# Reading a nanobody interface with a STAS/SEC14 domain protein

The starting design is a 118-residue nanobody that sits against a largely helical surface of its target, a STAS/SEC14 domain-containing protein from Phototrophicus methaneseepsis. All structures and binding effects here are computed rather than measured.

Target sequence: MPVKVTRDPELPLLMATLTGEVVVEDIVEIFRRSEELMTPEDDELFRITYVGDAHTTFPEMFKAIQNATLKSGASILDQRIHTIFVGSSTWITFARNAMLQRGLEIPAFENMAMAMEYIHWRLDEATMRKQASKAQ

Starting design: QVQLVESGGGLVQAGGSLRLSCAASGSTSSIFFMGWYRQAPGKQRDFLAVILPNGTSLYADSVKGRFTISRDNAKNTAYLQMNSLKVEDTAVYYCAATEFTPDGEFYWGQGTQVTVSS

Numbering runs sequentially along each chain, without an antibody scheme. The binder's F33 in CDR1 and V50, L52 and L58 in CDR2 gather around target F94. Nearby, binder N54 and T56 hydrogen-bond to target Q101 and N97, respectively. In CDR3, F100 lies against target I65, T69 and R102.

Each variant changes the binder and is compared with the baseline, the best design so far.

## 1. N54R

Does the N54R variant retain less affinity for the target than the starting design?

Prediction: Yes, it retains far less. N54 in CDR2 hydrogen-bonds to target Q101 through both side chain and backbone. The arginine variant cannot be placed reliably, perhaps because so long a side chain overshoots this close polar contact.

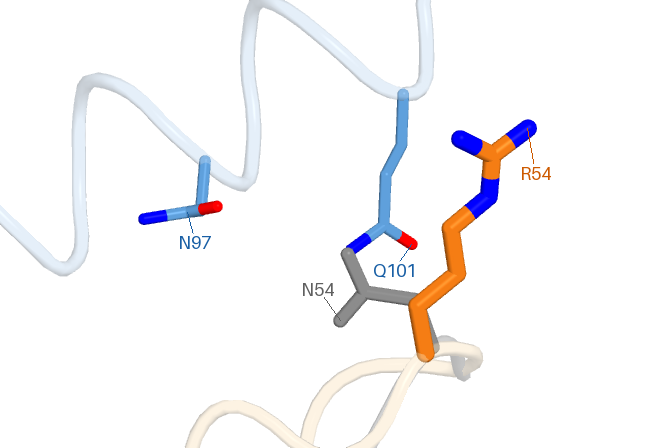
N54R is shown near target N97 and Q101, with the old side chain gray, the new one orange and target residues blue. Dashes in these pictures mark polar contacts in a single prediction; the text counts only contacts that most of the models share.

## 2. L52F/T101N

Should I expect L52F/T101N to boost binding?

Prediction: No, expect a steep decline. L52 in CDR2 nestles against target F94, N97 and A98, while T101 in CDR3 only grazes target Q66. No dependable pose emerges. Crowding by the phenyl ring is plausible, but the effects of the two changes cannot be separated.

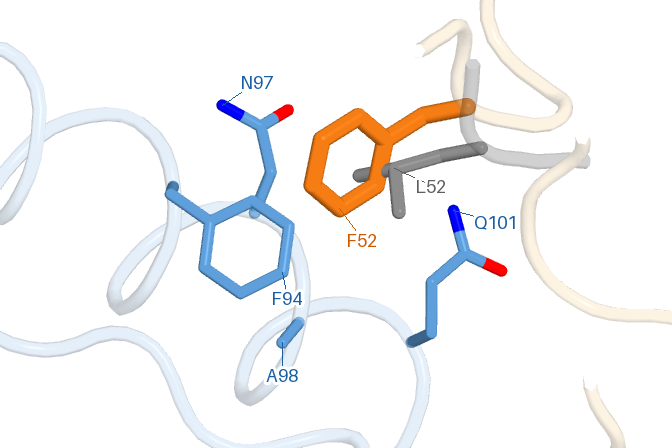
L52F is shown with target F94, N97, A98 and Q101.

## 3. P53T

Can the P53T variant out-bind the baseline?

Prediction: No, it falls short. Binder P53 rests against target Q101, and the variant's placement is uncertain. Proline restricts the backbone, so threonine may loosen the CDR2 turn that presents N54.

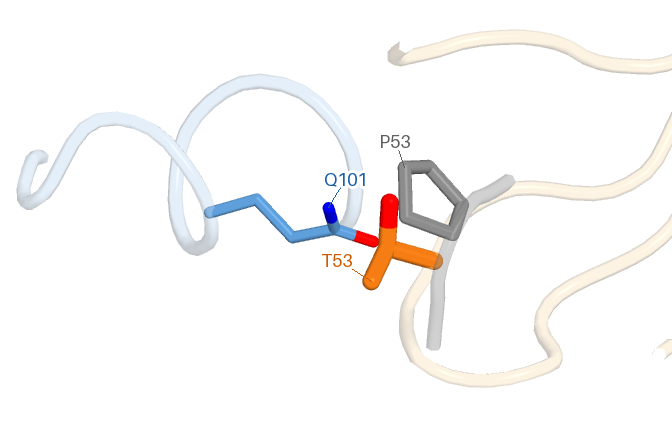
P53T is shown beside target Q101.

## 4. V50M

Would the V50M variant be preferred over the baseline for engaging the target?

Prediction: Yes, it binds better. V50 in CDR2 contacts target F94, and methionine keeps that contact while also reaching target F62. Its longer, flexible, nonpolar side chain probably fills space between the aromatic rings. V50M joins the baseline.

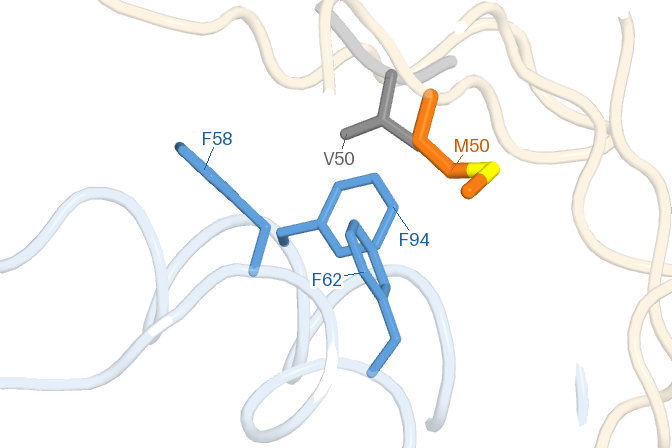
V50M is shown with target F58, F62 and F94.

## 5. G104A

Does G104A render the binder less effective at binding the target?

Prediction: No, it is about equally effective. Glycine and alanine at this CDR3 position both merely brush target Q66, so the added methyl group seems to contribute little. The baseline keeps glycine.

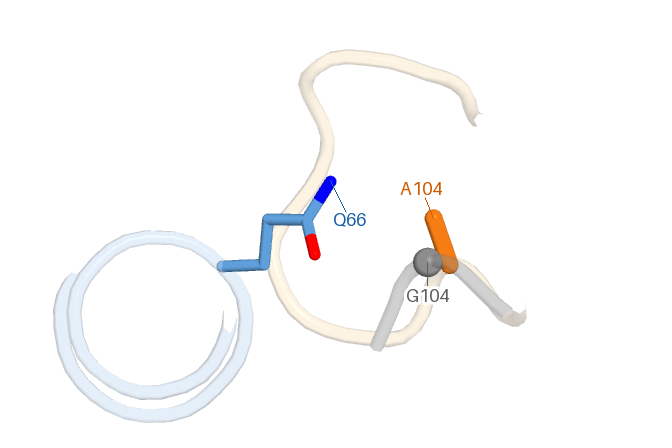
G104A is shown beside target Q66.

## 6. L58Q

Is the L58Q variant going to bind the target worse?

Prediction: Yes, far worse. L58 in CDR2 lies against target T90, W91 and F94, and the variant has no convincing pose. Glutamine's polar amide is probably a poor match for this largely aromatic patch.

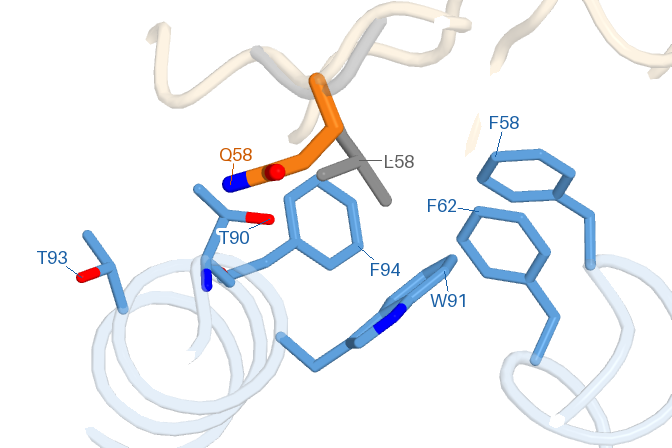
L58Q is laid onto the baseline's pose, with target F58, F62, T90, W91, T93 and F94.

## 7. N54S

Does the N54S variant retain less affinity than the baseline?

Prediction: Yes, it retains less. In this baseline, binder N54 hydrogen-bonds to target N97 as well as Q101. Serine is also polar but may be too short to reach them, although the modelled complex is too uncertain to confirm this.

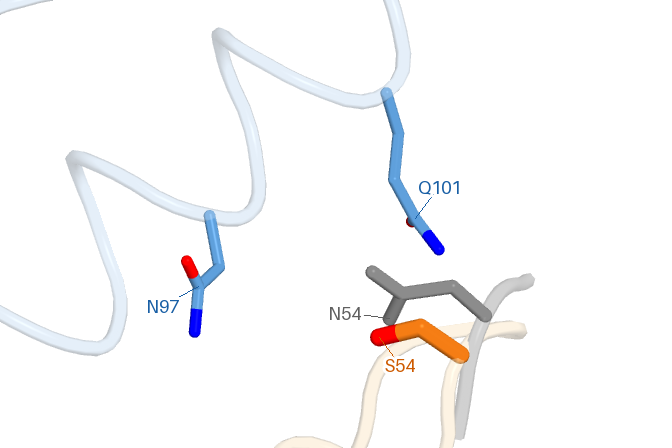
N54S is shown with target N97 and Q101.

## 8. T56P

Should I expect T56P to boost binding?

Prediction: No, expect a decline. T56 in CDR2 touches target F94 and hydrogen-bonds to target N97. Proline has neither a hydroxyl nor a backbone NH and could distort the loop, but its contacts cannot be assigned reliably.

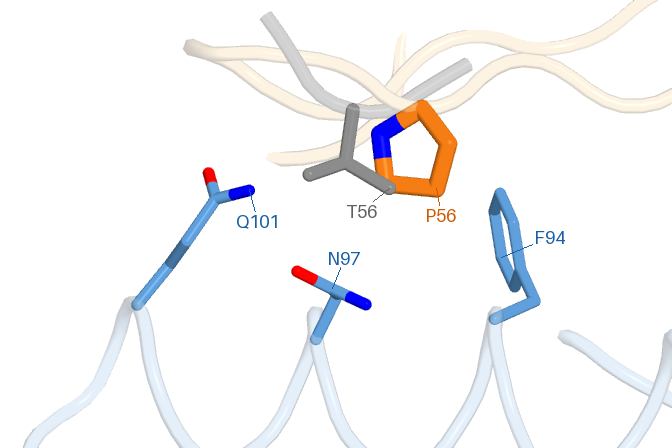
T56P is shown with target F94, N97 and Q101.

## 9. F32V/P102L

Can the F32V/P102L variant out-bind the baseline?

Prediction: No, it falls far short. F32 in CDR1 covers target A98 and Q101, while P102 in CDR3 meets target T69 and L70. The variant finds no clear placement. Valine may leave a gap and leucine may relax the loop, so either change or both could be responsible.

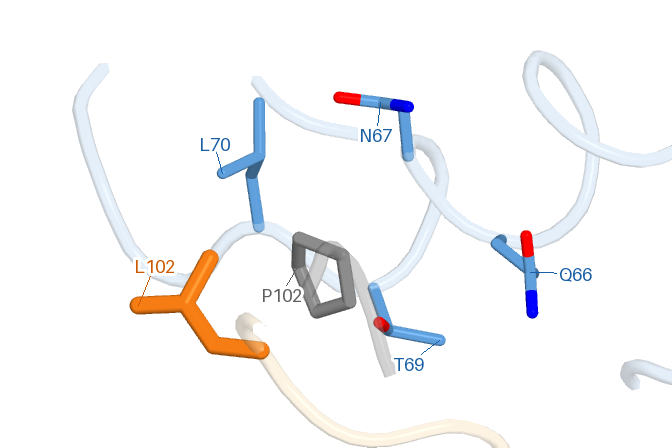
P102L is laid onto the baseline's pose, with target Q66, N67, T69 and L70.

## 10. L58W/G104A

Would the L58W/G104A variant be preferred over the baseline for engaging the target?

Prediction: No, the baseline binds far better. The variant yields no trustworthy pose. G104A, at the fringe near target Q66, is about neutral alone, which points to L58W. Tryptophan is probably too bulky for leucine's place against target T90, W91 and F94. Together with L58Q, this suggests that both size and polarity matter here.

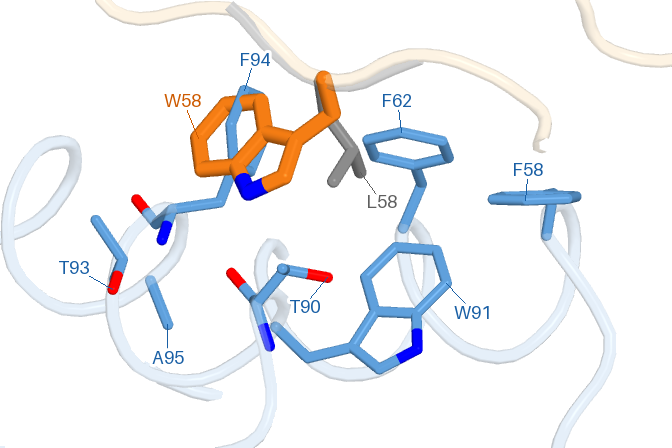
L58W is laid onto the baseline's pose, with target F58, F62, T90, W91, T93, F94 and A95.

## 11. F32Y

Does F32Y render the binder less effective at binding the target?

Prediction: Yes, much less effective. Tyrosine adds only a hydroxyl to the ring that rests on target A98 and Q101. That group may lack room or a hydrogen-bond partner, but without a reliable pose the contacts do not explain so large a loss.

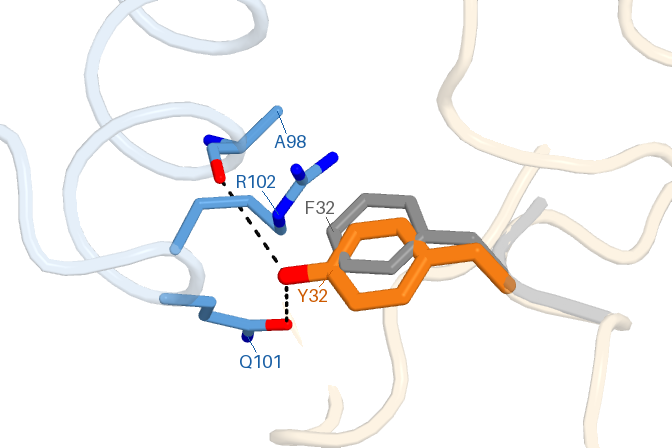
F32Y is shown with target A98, Q101 and R102.

## 12. F100M

Is the F100M variant going to bind the target worse?

Prediction: Yes, worse. F100 in CDR3 sits among target I65, Q66, T69, A98, M99 and R102, with a backbone hydrogen bond to that arginine. Where methionine settles is unclear. Although nonpolar, it probably fills this pocket less well than a broad, rigid ring.

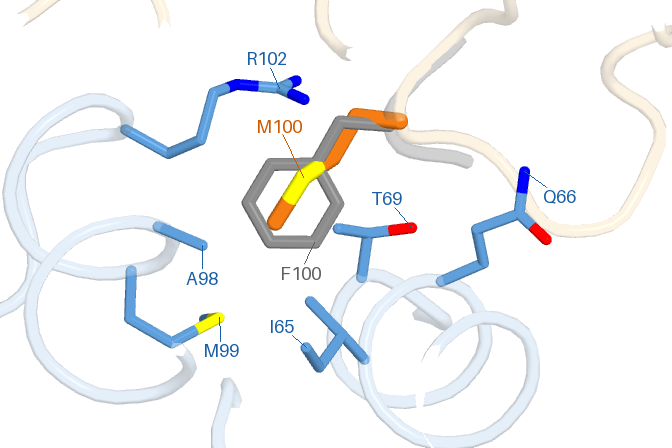
F100M is shown with target I65, Q66, T69, A98, M99 and R102.

## 13. F106W

Does the F106W variant retain less affinity than the baseline?

Prediction: No, it holds more. In this baseline, F106 in CDR3 only skims target F62, whereas the larger tryptophan presses against it. Binder L58 also gains contact with target F58. Fuller coverage of this aromatic surface likely explains the gain, and F106W is carried forward with V50M.

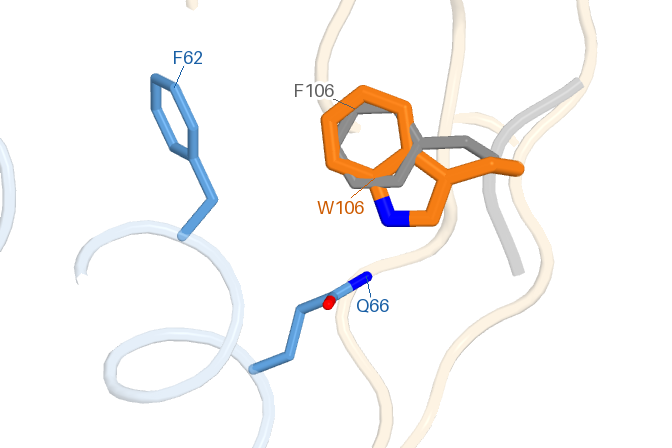
F106W is shown with target F62 and Q66.

## 14. T98S/G104A

Should I expect T98S/G104A to boost binding?

Prediction: Yes, a boost is likely. These CDR3 positions keep their contacts: serine hydrogen-bonds to target Q66 as threonine does, and alanine still hardly reaches it. Elsewhere, binder F33 and W106 now lie against target Q66, and W106 hydrogen-bonds to it. Binder N54 loses its bond to target N97, and binder P102 leaves target T69.

The smaller serine may let its neighbors close around the glutamine. However, G104A is tested alone only on an earlier baseline, so the credit belongs to the pair. Both changes join the baseline.

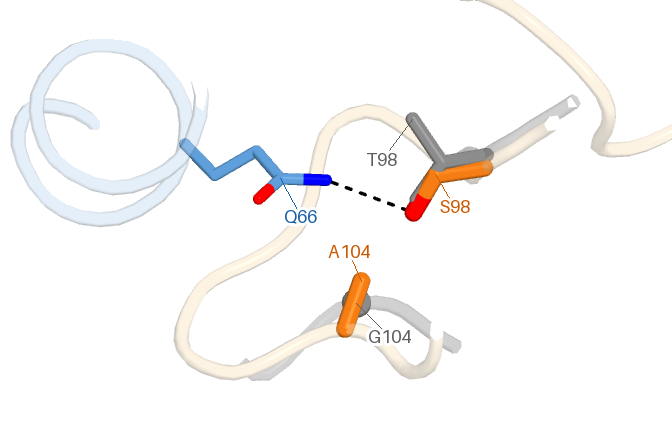
T98S/G104A is shown beside target Q66.

## 15. S98H

Can the S98H variant out-bind the baseline?

Prediction: No, it falls far short. Histidine gives up serine's hydrogen bond to target Q66 and leans on target F62. Binder F47 and M50 lose their contact with that ring, and binder F33 moves from target Q66 to F62. The bulkier side chain seems to disrupt the packing, despite new contacts from binder M50 to target F58 and binder N54 to target N97.

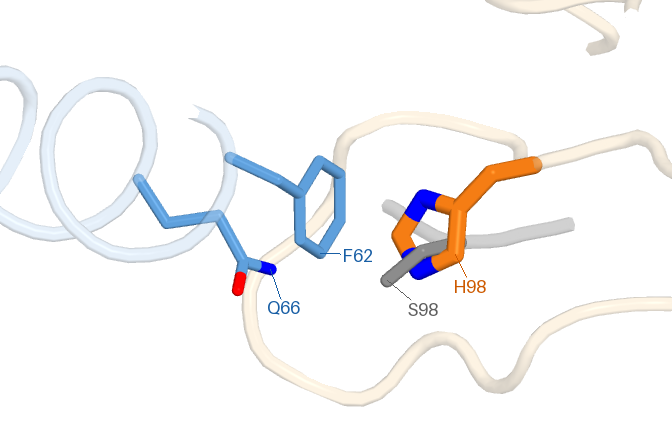
S98H is shown with target F62 and Q66.

## 16. N54D

Would the N54D variant be preferred over the baseline for engaging the target?

Prediction: No, neither binds clearly better. Aspartate preserves the side-chain and backbone hydrogen bonds to target Q101, and binder T56 gains contact with target F94. Unlike arginine or serine, aspartate closely matches asparagine's shape, which may be what this position needs. The baseline keeps N54.

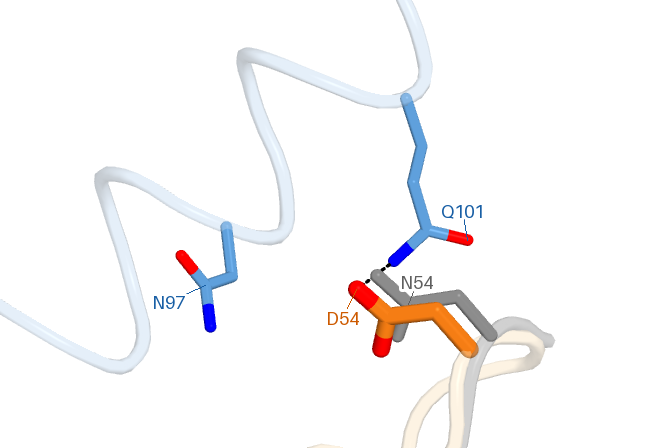
N54D is shown with target N97 and Q101.

## 17. F100Q/P102D

Does F100Q/P102D render the binder less effective at binding the target?

Prediction: Yes, far less effective. Glutamine keeps the contact and backbone hydrogen bond with target R102 but loses the rest of phenylalanine's pocket. Aspartate trades proline's contacts with target N67 and L70 for a salt bridge to target R102. The pose shifts, and binder N54 now hydrogen-bonds to target N97 instead of Q101. The salt bridge apparently cannot repay the lost packing, though neither change is tested alone.

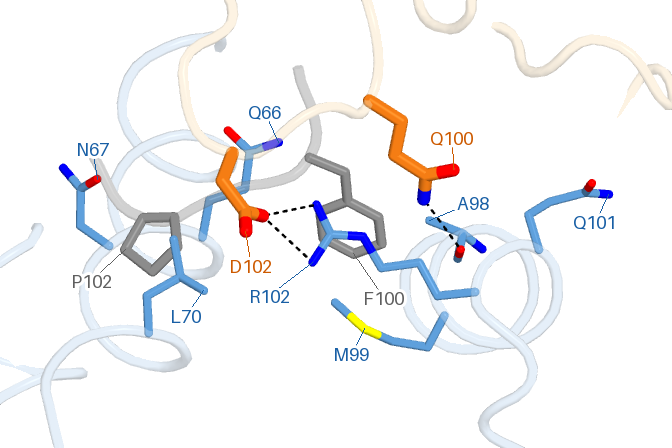
F100Q/P102D is shown with target Q66, N67, L70, A98, M99, Q101 and R102.

## The final design and what the target wants

The best design overall is V50M/T98S/G104A/F106W. It has a confidently modelled interface and is predicted to bind far better than the starting design.

Final design: QVQLVESGGGLVQAGGSLRLSCAASGSTSSIFFMGWYRQAPGKQRDFLAMILPNGTSLYADSVKGRFTISRDNAKNTAYLQMNSLKVEDTAVYYCAASEFTPDAEWYWGQGTQVTVSS

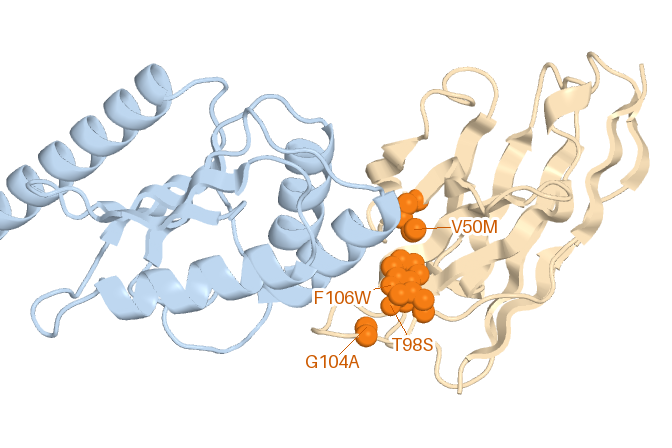
The final complex shows the target in pale blue and the binder in pale orange, with side chains that differ from the start as orange spheres.

The predictions favor well-fitted nonpolar side chains over target F58, F62 and F94: methionine at binder position 50, leucine at 58 and tryptophan at 106, supported by binder F33, F47 and L52. They also favor phenylalanine at binder position 100, in the pocket bounded by target I65, T69, M99 and R102, and at binder position 32, over target A98 and Q101.

The favored polar contacts appear to depend on reach. Target Q66 pairs with a small hydroxyl side chain at binder position 98 and with binder W106. Target N97 pairs with binder T56, and target Q101 with asparagine or aspartate at binder position 54.

In the binder, the predictions favor keeping proline at 53 and, less certainly, at 102. They argue against proline at 56, longer or shorter side chains at 54, polarity or bulk at 58, a hydroxyl at 32, a ring at 98 and loss of the ring at 100.